# Reading the interface of a minibinder for EutP

The target, ethanolamine utilization protein EutP from Peptococcus niger: MKRRVMIIGPEGSGKSYLAHLLEGSEAPLGKRQDPIYGSCTIDVPAAYLEHRWMAHHLIAMAQNQAACLVLLADADRNRQVYSHGFAKLFSCPTYGVVNLKDHEGKNTGFGRAQLVEAGVDKIFVVDFTVGESMQVFLDAIREAVREG

The starting design, a 72-residue minibinder: MSIEELREELREAKRDLEDYAKYVNRKVEENGGEPTEEDKKKFARLFGIFMRYFILFLDKRDEEREREEERR

The binder lays two helices across EutP. The site includes a helical stretch carrying the target's Y48, W53, M54, H57 and M61, strand residues C40 and D43, and loop residues such as R4, Y37 and H51. Every structure and outcome here is computed, with no lab measurement behind it.

Each candidate edits the baseline, the best design so far, and its edits are dropped unless it becomes the new baseline. Edits always name binder residues.

## Around the target's W53 and H57

Does F43→L sacrifice binding strength? Yes, predicted strength drops. F43, on the binder's second helix, sits against the target's Y48, W53, M54 and H57. The leucine version cannot be placed reliably, but a smaller side chain probably fills this largely aromatic patch less well.

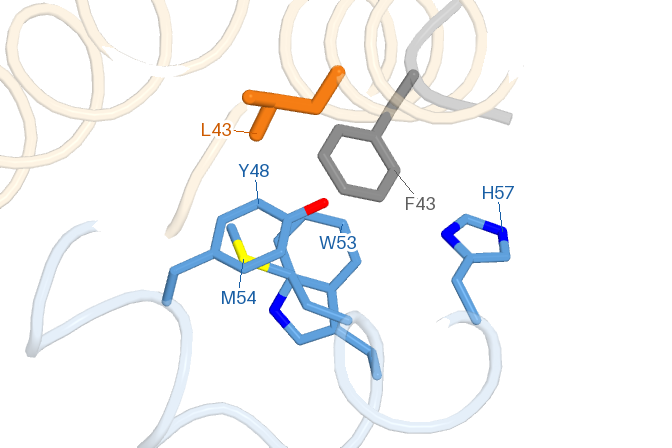
F43→L beside the target's Y48, W53, M54 and H57, with the old side chain gray, the new one orange and target residues blue. Dashes in these pictures mark polar contacts in a single prediction; the text follows the consensus of the predictions, so the two can differ.

Would P35→W make the binder worse or better? Far worse, by prediction. P35 lies in the loop between the binder's helices and rests on the target's W53. The edited complex is uncertain, though tryptophan may crowd the spot or remove stiffness that proline supplies.

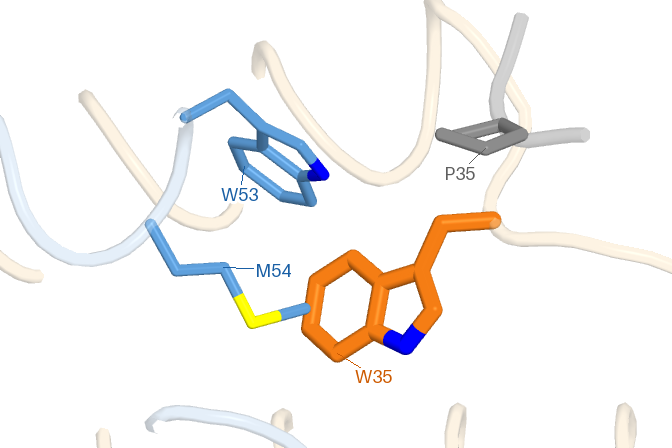
P35→W near the target's W53 and M54.

Would A21→N, A44→L and F47→L together disrupt binding? Yes, severely, according to the model. In the baseline, A21 meets the target's Y48, A44 grazes its H57, and F47 covers its H57, L58 and M61. With three edits and no dependable new structure, the cause stays open.

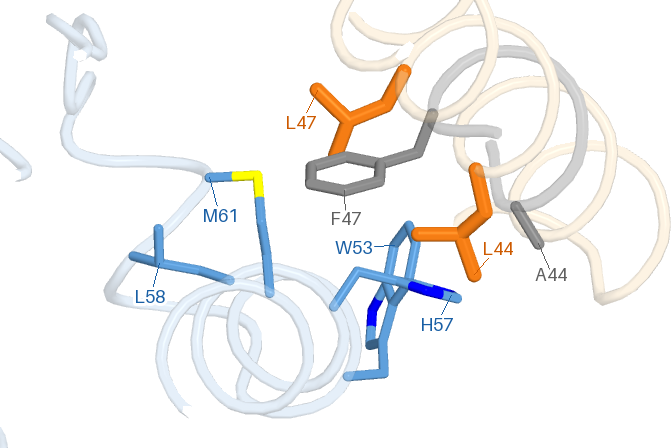
F47→L and A44→L with the target's W53, H57, L58 and M61.

Do F43→M, L58→T and R61→Y make a better or a worse binder? A worse one is predicted. Besides replacing the ring at 43, they change the binder's L58, which touches the target's R4, and its R61, which forms a salt bridge with the target's E23. The new contacts are unresolved, so any could be responsible.

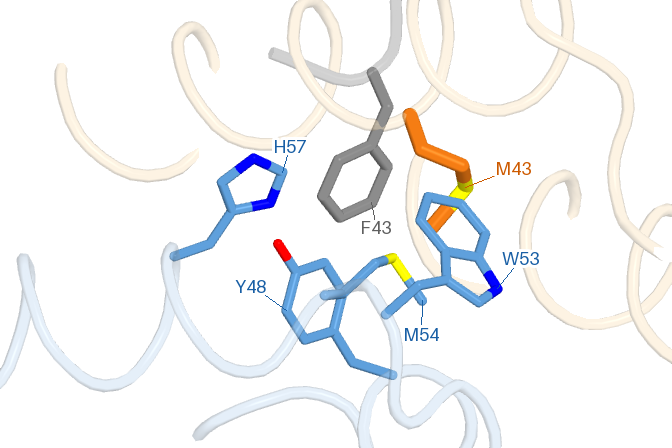
F43→M among the target's Y48, W53, M54 and H57.

Does combining F43→I, E63→D and R65→Q improve binding? No, predicted binding falls sharply. E63 has no lasting target contact, while R65 pairs with the target's E23 and leans on its Y37. The model finds no convincing arrangement. Losing the ring at 43 or the charge at 65 could plausibly hurt.

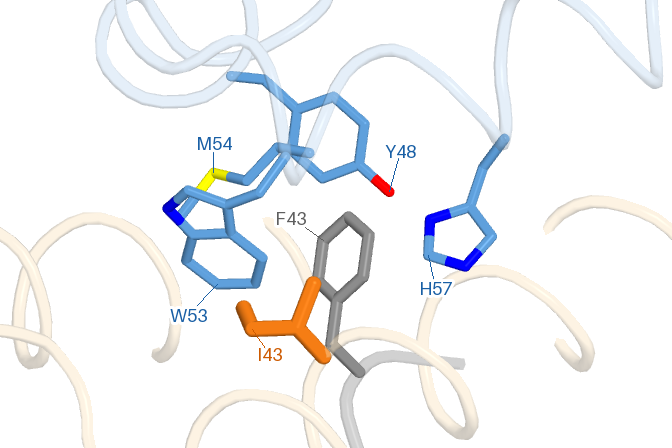
F43→I facing the target's Y48, W53, M54 and H57.

## From the target's H51 to its M61

Does N25→H cost binding strength? No, predicted strength improves. On the binder's first helix, N25 touches the target's A47. Histidine keeps that contact and adds a hydrogen bond to the target's H51, which the binder's V28 now meets too. A larger polar ring seems to suit this edge of the site, and H25 joins the baseline.

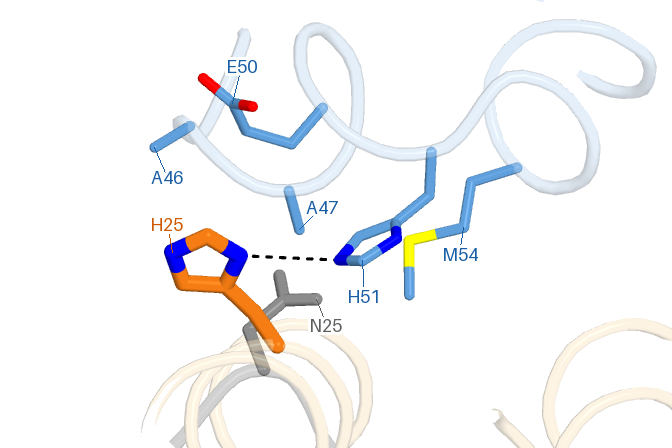
N25→H with the target's A46, A47, E50, H51 and M54.

Would E18→R, K40→Y and F54→Y help or hurt? They hurt predicted binding badly. E18 sits near the target's similarly charged D43, K40 lies against its W53, and F54 against its C40 and M61. A hydroxyl at 54 might be unwelcome in such a nonpolar spot, but the new structure is too uncertain to tell.

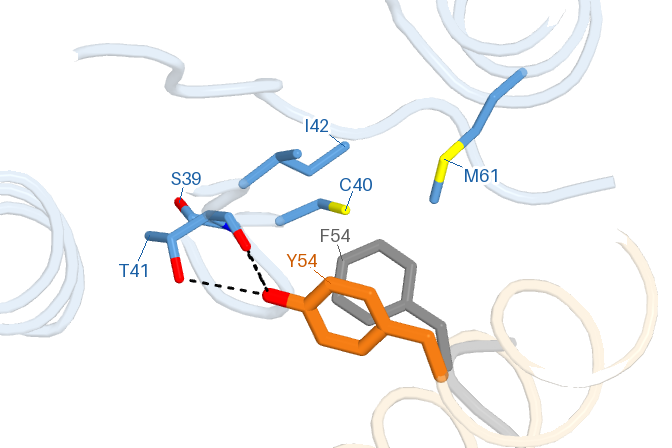
F54→Y near the target's S39, C40, T41, I42 and M61.

Would K40→A, F50→W and I55→V disturb binding? Yes, the predicted loss is large. Yet binder positions 40, 50 and 55 still touch the target's W53, M61 and Q65 respectively, and the tryptophan also reaches its I42. These contacts don't explain the loss.

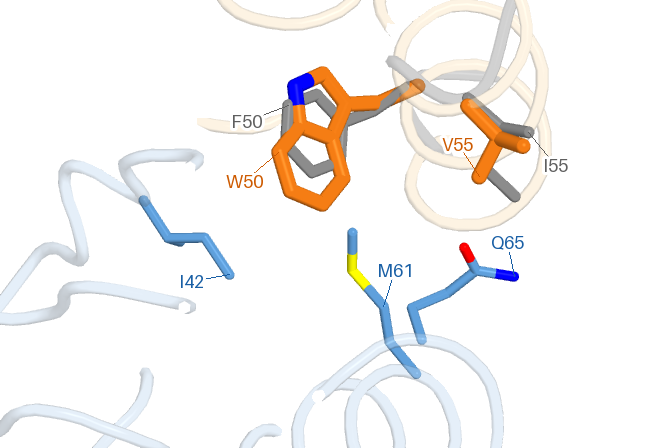
F50→W and I55→V with the target's I42, M61 and Q65.

Is the binder better or worse with P35→R, F47→Y and L58→M? Much worse, in the model. The original residues meet the target at W53, the H57–M61 patch and R4, respectively. No trustworthy complex emerges and the edits can't be separated, although this is another setback involving the loop proline.

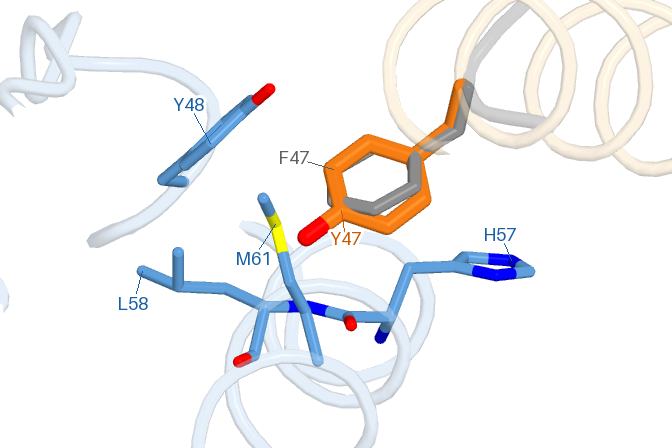
F47→Y, overlaid on the earlier design's pose, with the target's Y48, H57, L58 and M61.

## The target's R4 and Y37 and their surroundings

Do E29→K, L58→F and R61→F strengthen binding? Yes, predicted binding goes up. The edit at 29 removes a negative charge near the target's E50, though lysine finds no steady partner. F58 keeps the contact with the target's R4 and adds its G38. F61 trades arginine's salt bridge to the target's E23 and hydrogen bond to its S39 backbone for contact with its Y37 and G38.

Flat rings can lie close against glycine, and relieving repulsion may also help, but no edit is isolated. All three enter the baseline.

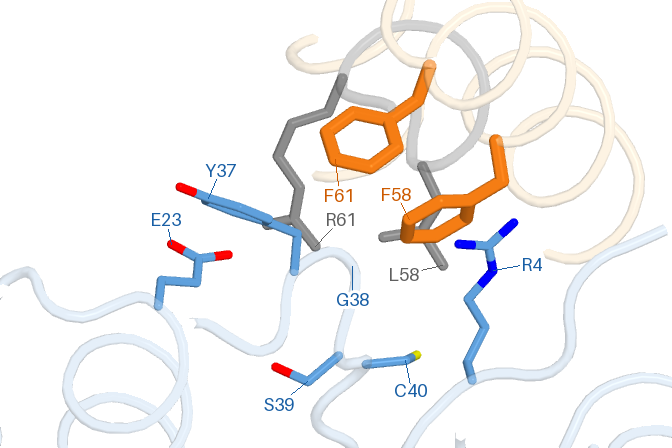
L58→F and R61→F with the target's R4, E23, Y37, G38, S39 and C40.

Do F47→Q, D59→E and F61→Y give up any strength? No, predicted strength is about the same. Q47 retains the target's H57 but leaves its L58 and M61, and position 59 still only brushes its M1. Y61 keeps the ring contacts and adds hydrogen bonds to the target's E23 and G38 backbone. Gains may offset losses, and the baseline stays.

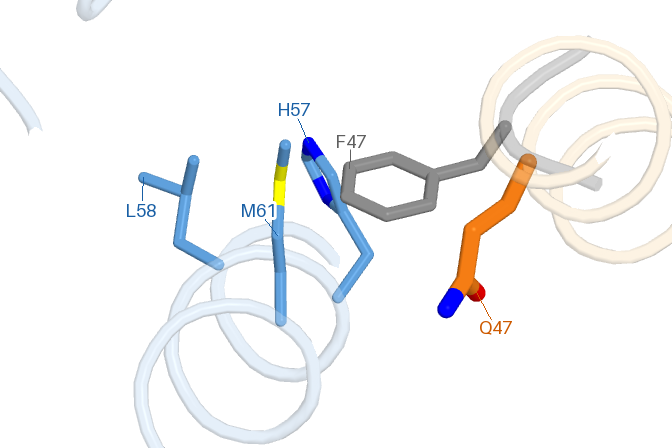
F47→Q beside the target's H57, L58 and M61.

Would R65→W leave the binder worse or better? Worse, the model predicts. Near the end of the second helix, R65 lies along the target's Y37, whereas tryptophan meets its R32 instead. The new contact apparently fails to make up for the old one.

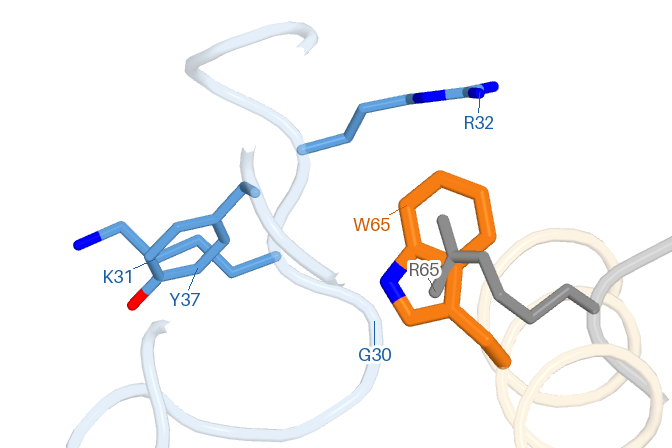
R65→W with the target's G30, K31, R32 and Y37.

## Across the site to the target's D43 and P45

Would K22→N disrupt binding? No, predicted binding looks undisturbed. K22, on the first helix, forms a salt bridge with the target's E11 and touches its P45, while asparagine only skims P45. The bridge seems dispensable, but without a gain the baseline is unchanged.

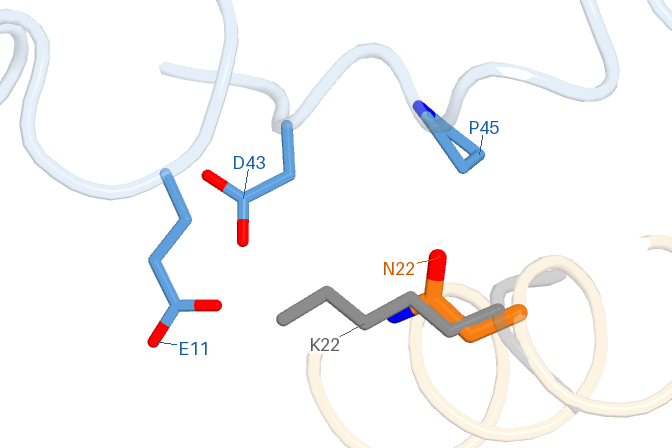
K22→N near the target's E11, D43 and P45.

Do F47→S, F58→M and D62→Y yield a better or a worse binder? A far worse one, as modelled. They remove the rings lying on the target's H57–M61 patch and its R4 and G38, along with the acid that pairs with R4. The resulting placement is unreliable, so the blame can't be divided.

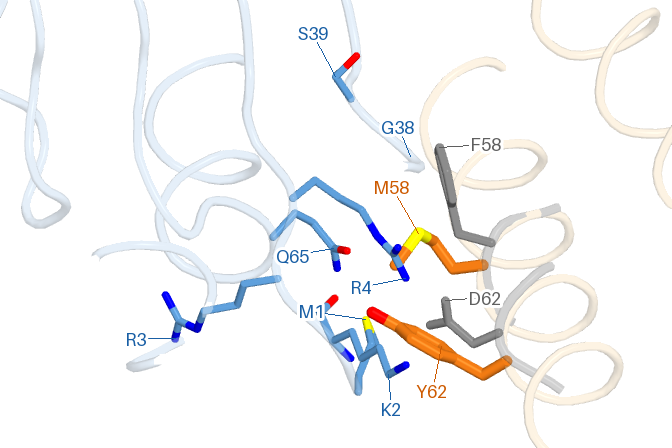
D62→Y and F58→M, overlaid on the earlier design's pose, with the target's M1, K2, R3, R4, G38, S39 and Q65.

Does F47→V improve binding? No, predicted binding is far weaker. Valine keeps the target's H57 but no longer reaches its L58 or M61. Glutamine lost the same contacts without a net penalty, so this is only a partial explanation. Glutamine's companion edits may have compensated, or short, branched valine may suit the helix poorly.

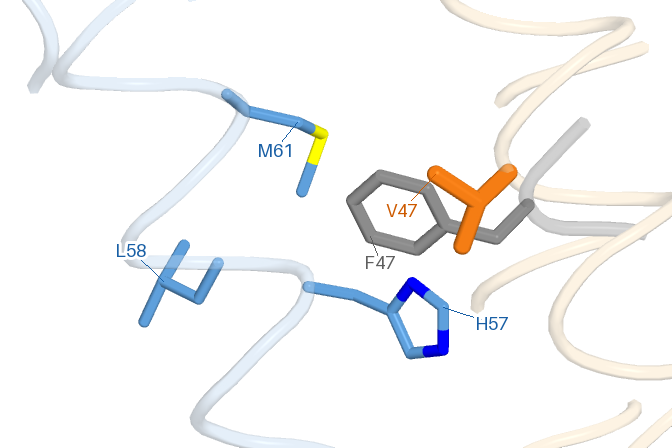
F47→V beside the target's H57, L58 and M61.

Do E18→R, D39→S and F43→L sacrifice strength? Yes, a great deal of it, by prediction. R18 turns repulsion from the target's D43 into a salt bridge, though it loses a hydrogen bond to that residue's backbone. Position 39 loses a faint touch on the target's W53. L43 holds the target's W53 and M54 but lets go of Y48 and H57, and the binder's A21 and V24 lose contacts too. Since F43→L hurts alone, it is a likely contributor.

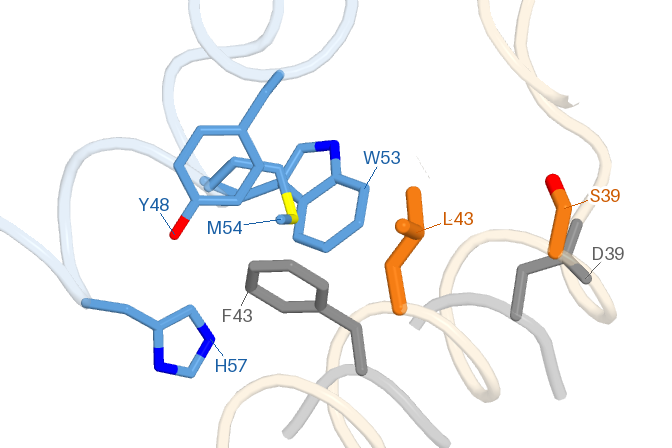
F43→L and D39→S with the target's Y48, W53, M54 and H57.

Would E18→D, K22→N and E70→G make things worse or better? Better, the model predicts. The shorter D18 leaves the target's D43, touches its P45 and hydrogen-bonds to its Y48, while the binder's K14 now bonds to the D43 backbone. N22 grazes the target's P45 and A47, and position 70 has no steady contact before or after. Because K22→N is neutral alone, D18 is a plausible source of the gain, though not a proven one. All three edits are kept.

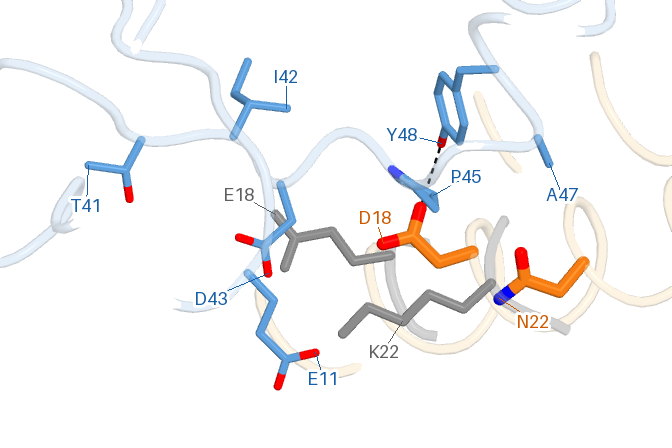
E18→D and K22→N with the target's E11, T41, I42, D43, P45, A47 and Y48.

## The whole interface

The best design carries E18→D, K22→N, N25→H, E29→K, L58→F, R61→F and E70→G. It is predicted to bind far better than the start, with a confidently modelled interface.

Its sequence: MSIEELREELREAKRDLDDYANYVHRKVKENGGEPTEEDKKKFARLFGIFMRYFILFFDKFDEEREREEGRR

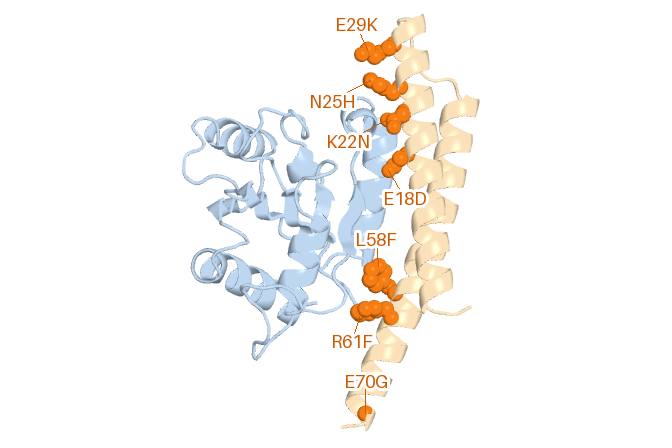
The final complex, with the target pale blue, the binder pale orange and side chains that differ from the start as orange spheres.

The predictions favor a nonpolar core. The binder's F43 spans the target's Y48, W53, M54 and H57, its F47, F50, M51 and F54 gather around the target's M61, and its P35 rests on the target's W53. Further along, they favor rings at binder positions 58 and 61 over the target's G38, with D62 pairing with the target's R4 and R65 lying on its Y37. On the first helix, they favor polar partners: histidine at 25 for the target's H51 and, less certainly, aspartate at 18 for its Y48.

They argue against smaller aliphatic side chains at 43, valine at 47, and tryptophan at 35 or 65. In these models, a new salt bridge is no guarantee of a gain, especially when the core loses contact.